Side-chain swaps in a minibinder against a Kribbella hydrolase

The target was an alpha/beta hydrolase family protein from Kribbella, possibly a single domain of it.

Target sequence: MTFVIVPGLDGSDEHHWQSIWQTAWLPDAIRFEPTSWTAPDLDDWCQAITTAVAKATSPVTFITHSLGCHALAHWLTTTAPRPTSVRGAFLVAPPDPTAPTFPADRLPTFTSLPTAPINLPAVLIASDNDPYCTVNAAARLATAWSIPLITTGPQGHINSASNLNTWPLGQSLLTAFLAGQSLNIHL

Starting binder sequence: SMEIYLDENEYNIVLKNYALFEKGLKEQYDRLMEKLMRMAEEEGLDTEETREKYRRKAERIEKAYAERMKYIKKQLREHKENYKKQQQ

Computed backbone of the complex, before any changes:
């Protein structure tokens, strides 16, 4: 299993759980490499996902945070053919693009994305008190993407400021998700 | 595998989600068996070759489901055991 790490706006610093997982927990992880973390462009971020998947030598599970969730969802619905190595997605704390807290002036290519069924084994993880996405907004996204929603309790935006360190809940949720993944049987 | 510390609320969130993932695996198994049945009906089971073909496909699905369900139940037991140990 190769894990493709997809951070959000401004990237994920060394205190972010994605970075801690990549360094100390996940045995085979690739971080996608867009040209800009501070001025994201949707086409660039989707190309960075394609490039990261092409580096993988085993089946891919995505681990996305924040804006990275929307980049991945768009890539999954617009990439034809979808690489057969793609097996699952663990989507954490997507922002609500319709919320007043969404930084639309920094994210012009992300403001009007249609949401469609992901058609991939996936799960949406949402905090009860995320300033960028209410639980109701997360439920609407999960419904539109046709994936289950798991709420964490009050963990903020599930970023470095949340002080999650290794994020033990997230590690347990990923372990459970991987155990419940597709049977990978083709008829 | 790192040892994982969880509070009681977080522990229960993970328990609930193991139950949802077990249900999701069962639903996936049911869909595969239904699709296999439709394929067999469309092709016909008039020869031993076709009967054996669909028998092998069904056995592959059954084995994969049984192995995966055994694995997820093992992970659930480990989750419970780890929580019990951290209460000490």
């Amino acid at each position: 299993m190769t894990f493709v790490i997809v951070p959000g706006l401004d990237g994920s610093d060394e205190h972010h759980w994605q970075s801690i997982w990549q360094t100390a927990w996940l045995p085979d992880a690739i971080r996608f490499e867009p040209t800009s973390w501070t001025a994201p462009d949707l086409d660039d971020w989707c190309q960075a996902i394609t490039t990261a998947v092409a580096k993988a030598t085993s089946p891919v599970t995505f681990i996305t945070h924040s804006l990275g969730c929307h980049a991945l969802a768009h890539w999954l619905t617009t990439t034809a053919p979808r690489p057969t190595s793609v097996r699952g997605a663990f989507l954490v704390a997507p922002p609500d693009p319709t919320a007043p807290t969404f930084p639309a002036d920094r994210l012009p290519t992300f403001t009007s994305l249609p949401t469609a069924p992901i058609n991939l084994p996936a799960v949406l993880i949402a905090s009860d008190n995320d300033p960028y996405c209410t639980v109701n907004a997360a439920a609407r996204l999960a419904t539109a993407w046709s994936i289950p929603l798991i709420t964490t309790g009050p963990q903020g935006h599930i970023n470095s400021a949340s002080n999650l360190n290794t994020w033990p809940l997230g590690q347990s949720l990923l372990t459970a998700f991987l155990a419940g993944q597709s049977l990978n049987i083709h008829l | 595998s790192m040892e994982i510390y969880l509070d009681e609320n977080e522990y229960n969130i993970v328990l609930k989600n193991y139950a949802l993932f077990e249900k999701g695996l069962k639903e996936q198994y049911d869909r595969l068996m239904e699709k296999l049945m439709r394929m067999a009906e469309e092709e016909g089971l008039d020869t031993e070759e076709t009967r054996e073909k669909y028998r092998r496909k069904a056995e592959r699905i059954e084995k994969a489901y049984a192995e995966r369900m055994k694995y997820i139940k093992k992970q659930l037991r480990e989750h419970k055991e780890n929580y019990k140990k951290q209460q000490q």

All structures and binding outcomes described here were predicted by computation, and none was measured in an experiment.

The first candidate, M2L+I13Y, ranked far lower than the starting design, which remained the baseline. In that design, binder Met2 lay in a loop against target Trp25 and Thr166, while Ile13, on the binder's first helix, met target Thr152 and Leu169. The candidate could not be placed reliably on the target, so there were no new contacts to read. Tyrosine may have been too bulky for the space isoleucine filled, but either swap could have been responsible.

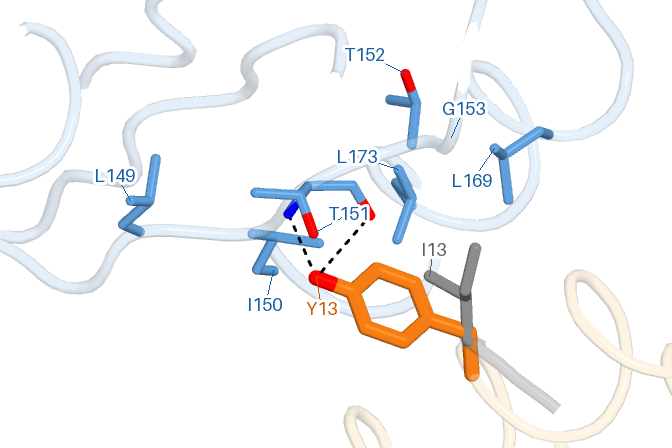
The I13Y swap beside target Ile150, Thr152, Leu169 and Leu173, with the old side chain in gray, the new one in orange and target residues in blue. Here and below, any dashes link polar atoms that lie close in one sampled model; the text follows the consensus of the predictions, so the two can differ.

V14L+L36Y also ranked far lower and was dropped. Both positions were on the binder's first helix, where Val14 had rested against target Ser172 and Leu36 against target Leu187. No dependable arrangement of the complex emerged. Both swaps enlarged a side chain already touching the target, so crowding was a plausible cause.

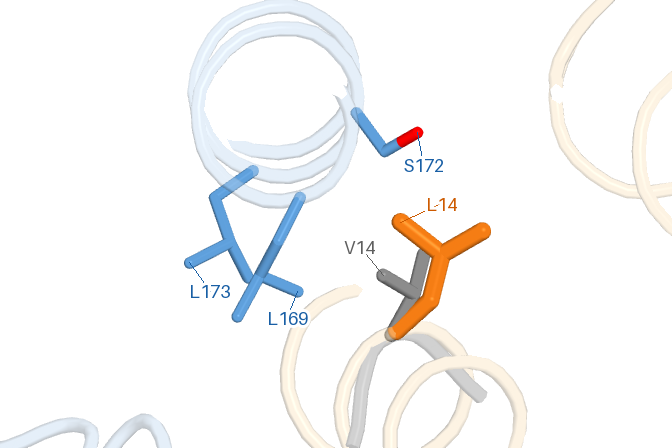
V14L near target Leu169, Ser172 and Leu173, with the variant superimposed on the earlier design's pose.

With Q28M+A64W, the design ranked lower, and the baseline stood. Gln28, on the binder's first helix, had fitted against target Ser182 and Leu183, hydrogen bonding to the serine and to the leucine's backbone. Methionine, which lacks glutamine's amide, made no lasting contact. On the second helix, binder Trp64 leaned on target Ile185, which alanine had only brushed. Elsewhere, binder Lys57 gained a hydrogen bond to the backbone of target Leu187, binder Met39 lost touch with that leucine, and binder Arg68 lost its bond to the backbone of target Ser182. The lost polar contacts may have outweighed the gains.

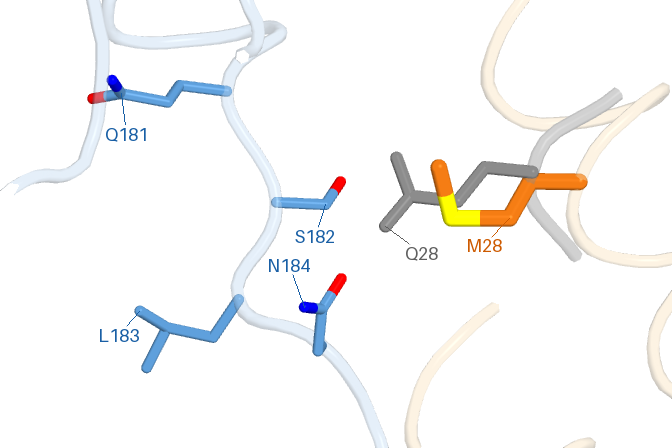
Q28M alongside target Gln181, Ser182, Leu183 and Asn184.

The next candidate, L6T+E10T, ranked far lower and was set aside. Leu6, in the binder's opening loop, had covered target Pro168 and Leu169. Binder Glu10, on the first helix, had touched the same leucine and hydrogen bonded to target Gln155. A short threonine would probably offer less nonpolar surface at one site and less reach at the other, although the modelled complex was too uncertain to show this.

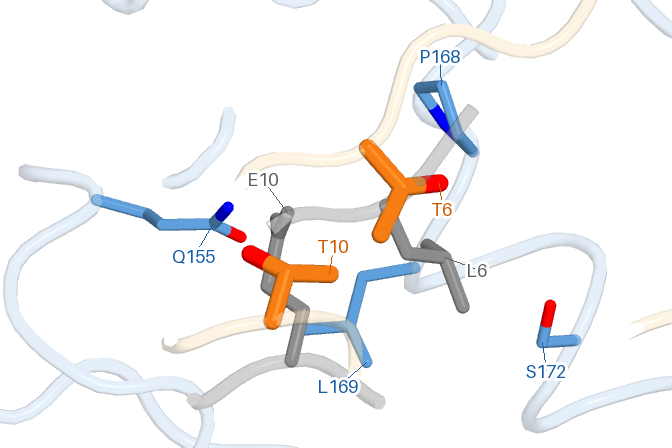
L6T+E10T with target Gln155, Pro168, Leu169 and Ser172.

L6H+R68Q ranked far lower as well, leaving the baseline unchanged. Histidine put a polar ring where leucine had met target Pro168 and Leu169. On the second helix, glutamine replaced an arginine that had lain along target Leu183 and hydrogen bonded to the backbone of target Gln181 and Ser182. Again there was no trustworthy placement. Both candidates lacking binder Leu6 had now fared badly, suggesting that it mattered, though neither changed it alone.

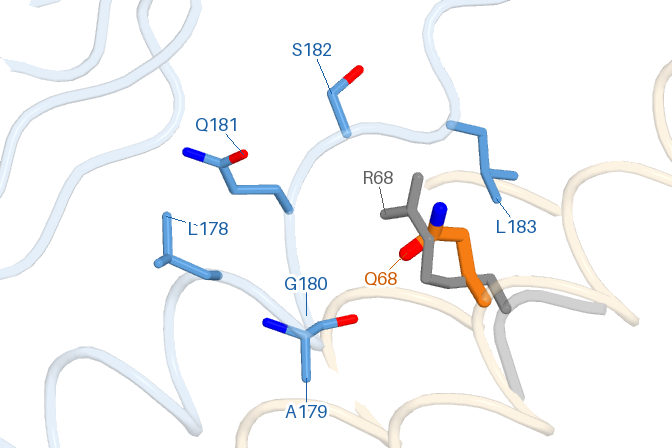
R68Q, overlaid on the earlier design's pose, beside the target stretch from Leu178 to Leu183.

Making R60M+Y71F on the second helix gave a candidate that ranked lower and was not kept. Binder Arg60 had grazed target Ile185 and His186, and methionine grazed only the isoleucine. Binder Phe71 sat against target Ala179 as tyrosine had. The swaps removed a positive charge and a hydroxyl, but the contacts offered no clear explanation for the drop.

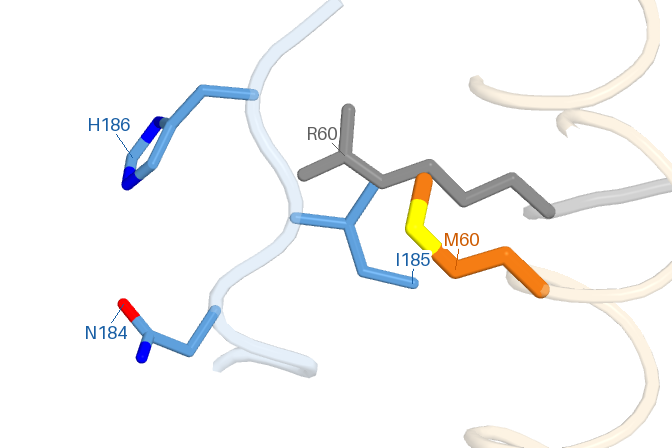
R60M near target Asn184, Ile185 and His186.

V14L+F21W ranked lower, so the starting design stayed in place. Binder Leu14 kept the contact with target Ser172. Phe21, on the binder's first helix, had faced target Ala176, Phe177 and Gly180. Tryptophan held these and reached target Val123 too, while binder Ile61 lost contact with target Ile185. A larger ring may have fitted poorly so close to the target helix. Because this complex could still be modelled with Leu14, L36Y became the likelier source of the earlier, steeper fall.

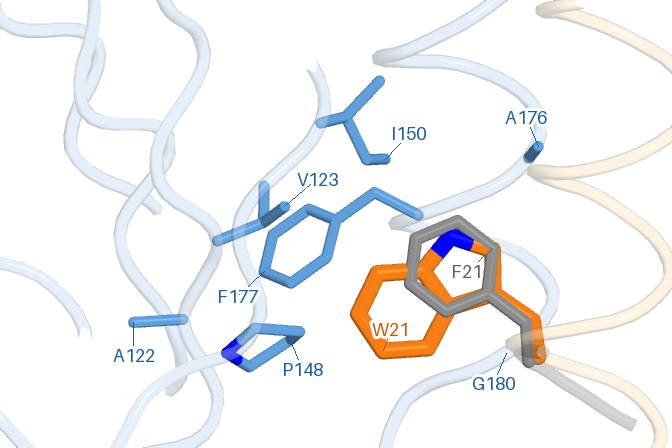
F21W among target Val123, Ala176, Phe177 and Gly180.

The pair Q28Y+Y71L ranked far lower and was discarded. A bulky ring replaced the binder glutamine that had hydrogen bonded to target Ser182 and Leu183, and leucine replaced the tyrosine lying against target Ala179. The binder's position was too uncertain for new contacts to be assigned. Tyrosine may have been unable to reproduce glutamine's bonding geometry, but the swap at position 71 could also have contributed.

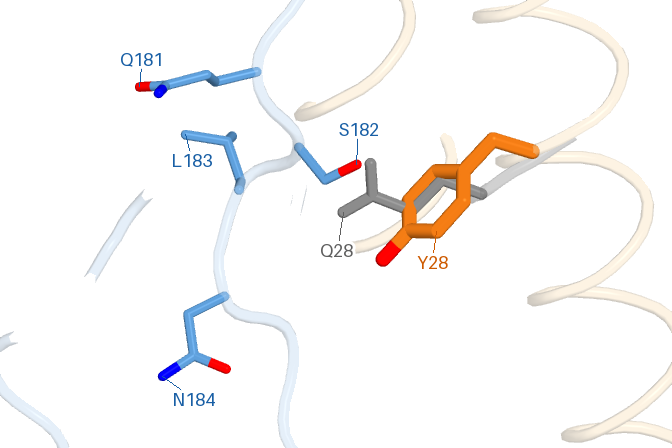
Q28Y beside target Gln181, Ser182, Leu183 and Asn184.

The single swap F21I ranked higher and became the baseline. Binder Ile21 stayed against target Ala176 but gave up the ring's contacts with target Phe177 and Gly180, and binder Leu32 lost touch with target Leu187. The gain therefore did not come from any evident new contact. One inference was that a compact side chain let the binder and target helices sit together more comfortably than an aromatic ring did.

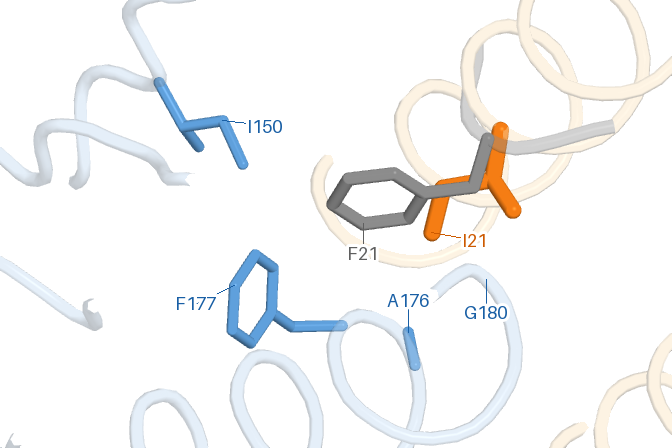
F21I with target Ile150, Ala176, Phe177 and Gly180.

Adding Q28E+Q75K produced a candidate that ranked higher, and both swaps were carried forward. Binder Glu28, close to glutamine in shape, preserved the fit against target Ser182 and Leu183 and the hydrogen bonds to the serine and the leucine's backbone. On the second helix, binder Lys75 settled against target Ala179, which glutamine had only skimmed. Binder Leu32 shifted from target Leu183 to Ile185 and Leu187, binder Ile72 reached target Gly180, and binder Ala64 lost contact with target Ile185. A carboxylate may have been a better hydrogen-bond acceptor here, and lysine's longer chain may have added useful contact, but their effects could not be separated.

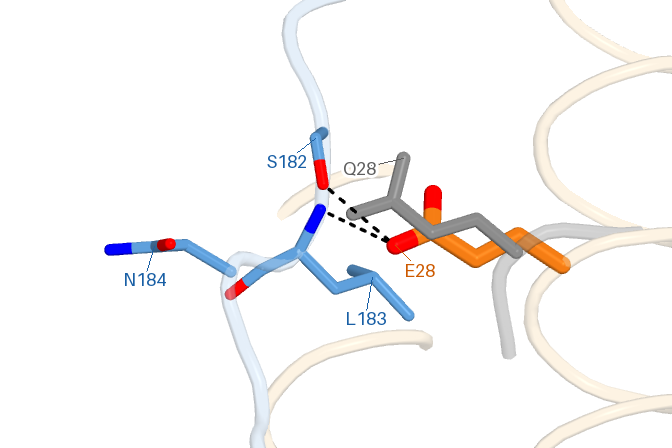
Q28E next to target Ser182, Leu183 and Asn184.

N17A+I72L ranked higher again and took over as the baseline. Asn17, on the binder's first helix, had pressed against the nonpolar target residues Ile150 and Leu173, which alanine hardly reached. Nearby, binder Leu20 gained contact with target Pro148 and Ile150, and binder Ile21 with target Phe177. On the second helix, binder Leu72 kept target Ala179 but lost Gly180. Removing a polar amide from a greasy patch may have let its neighbours close in, though neither swap was tested alone.

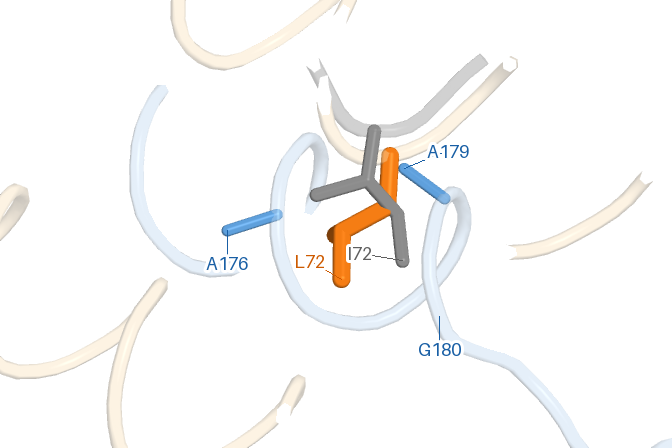
I72L near target Ala176, Ala179 and Gly180.

With L25S, the design ranked about level with the baseline, and leucine was retained. Leu25, on the binder's first helix, had touched target Leu183, whereas serine only brushed target Gly180. Binder Leu72 picked up contact with that glycine, and binder Lys35 lost a hydrogen bond to the backbone of target Leu187. The leucine seemed dispensable, perhaps because binder Glu28 and Arg68 also covered target Leu183.

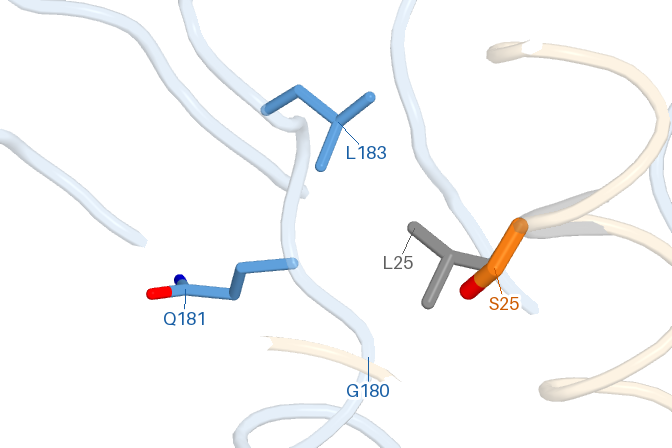
L25S alongside target Gly180, Gln181 and Leu183.

M2L+L72I left the ranking essentially unchanged and was not adopted. Binder Met2 had spanned target Ala24, Trp25 and Thr166, and leucine kept only the tryptophan. Restoring binder Ile72 added target Gly180 to its contact with Ala179, while binder Arg68 lost touch with that glycine. The tolerance of M2L here pointed to I13Y as the likelier problem in the first candidate. The result also hinted that N17A had mattered more than I72L, although paired swaps could have offset each other.

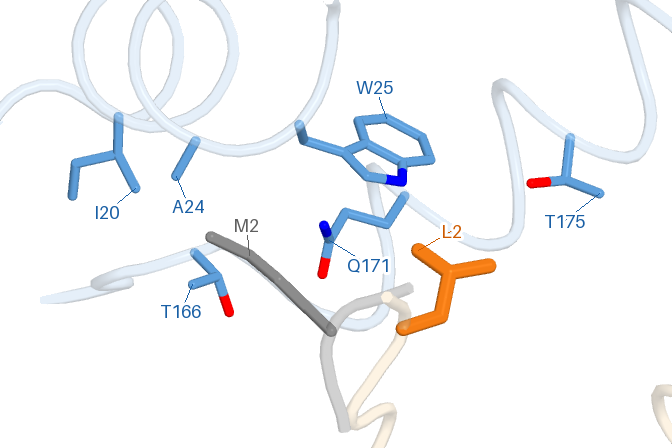
M2L with target Ala24, Trp25 and Thr166.

The candidate M2H+I21S ranked about the same, so the baseline held. Binder His2 found no consistent partner on the target. Binder Ile21 had by now been touching target Ala176, Phe177 and Gly180, and serine exchanged those contacts for a hydrogen bond to the backbone of Ala176. Binder Arg68 again lost contact with target Gly180. The new bond may have compensated for the lost nonpolar surface, in keeping with the idea that position 21 needed modest size more than greasiness.

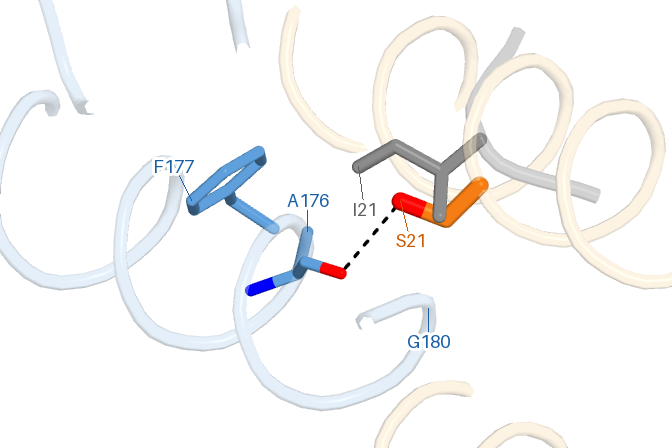
I21S facing target Ala176, Phe177 and Gly180.

Y65W+R68H, both on the second helix, ranked on a par with the baseline and was not carried forward. Binder Trp65, like tyrosine, only grazed target Leu183. Binder His68 stayed against that leucine, lost target Gly180, and hydrogen bonded to the backbone of target Ser182 instead of Gln181. Binder Leu25 and Ala64 gained contacts with target Ser182 and Ile185 respectively, while binder Ile61 left Ile185 and binder Lys35 lost its bond to target Leu187. Histidine apparently filled much of arginine's role, with gains and losses roughly balancing.

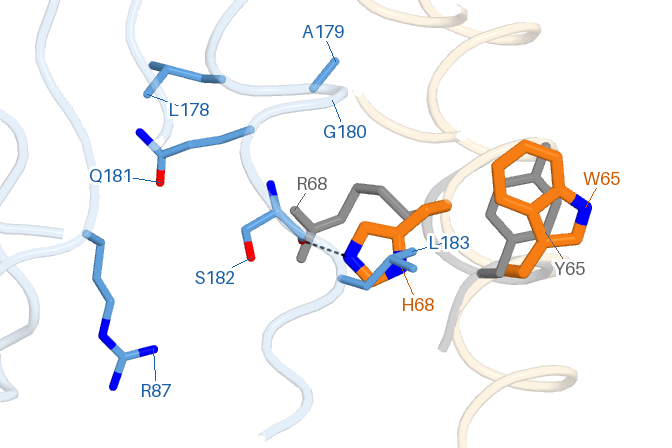
Y65W+R68H beside target Arg87 and the stretch from Leu178 to Leu183.

After L20F, the ranking hardly moved, and the baseline was kept. Leu20, on the binder's first helix, had lain across target Pro148 and Ile150, while phenylalanine met only the proline. Binder Val14 gained contact with target Leu173, and binder Ile21 lost target Phe177. The ring seemed to redistribute contacts without improving the fit.

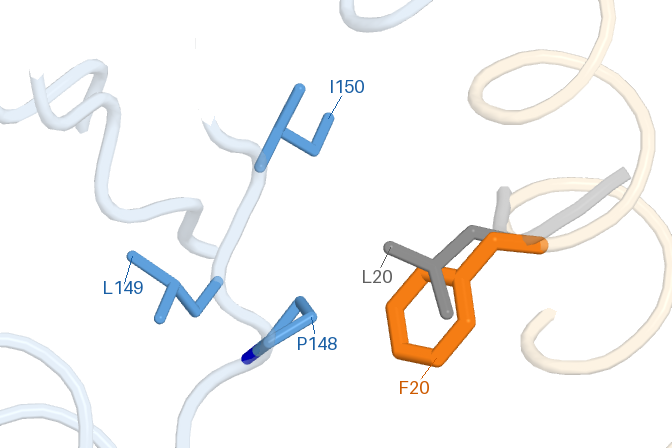
L20F near target Pro148, Leu149 and Ile150.

The best design overall carried N17A+F21I+Q28E+I72L+Q75K. It ranked far higher than the start, and its interface was predicted with confidence.

Final binder sequence: SMEIYLDENEYNIVLKAYALIEKGLKEEYDRLMEKLMRMAEEEGLDTEETREKYRRKAERIEKAYAERMKYLKKKLREHKENYKKQQQ

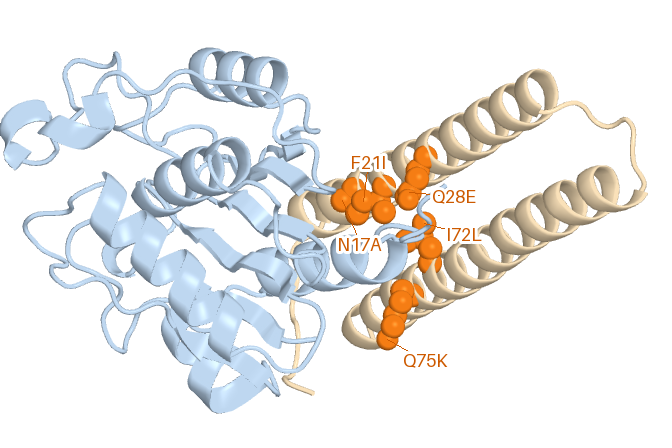
The whole final complex, with the target in pale blue, the binder in pale orange and the side chains that differ from the start as orange spheres.

Taken together, the predictions favored mostly compact nonpolar side chains along the target helix from Pro168 to Gly180 and the tail beyond it, supported by a few hydrogen bonds. At one end, binder Leu6 and Ile13 covered target Leu169, and binder Glu10 bonded to target Gln155. In the middle, the preferred binder had a small Ala17, with Leu20 and Ile21 against nonpolar target surface, while binder Tyr71, Leu72 and Lys75 surrounded target Ala179. Along the tail, the predictions favored a hydrogen-bond acceptor shaped like glutamate or glutamine at binder position 28, a side chain able to bond to backbone at position 68, and binder Leu32, Leu36 and Met39 around target Leu187. Binder positions 2, 20, 25, 65 and 72 appeared more forgiving.

The clearest thing the predictions disfavored was an aromatic ring at binder position 21. On the weaker evidence of paired swaps, they also argued against tyrosine at positions 13, 28 and 36, a polar residue at position 6, the loss of hydrogen bonding at position 28, and replacing binder Tyr71.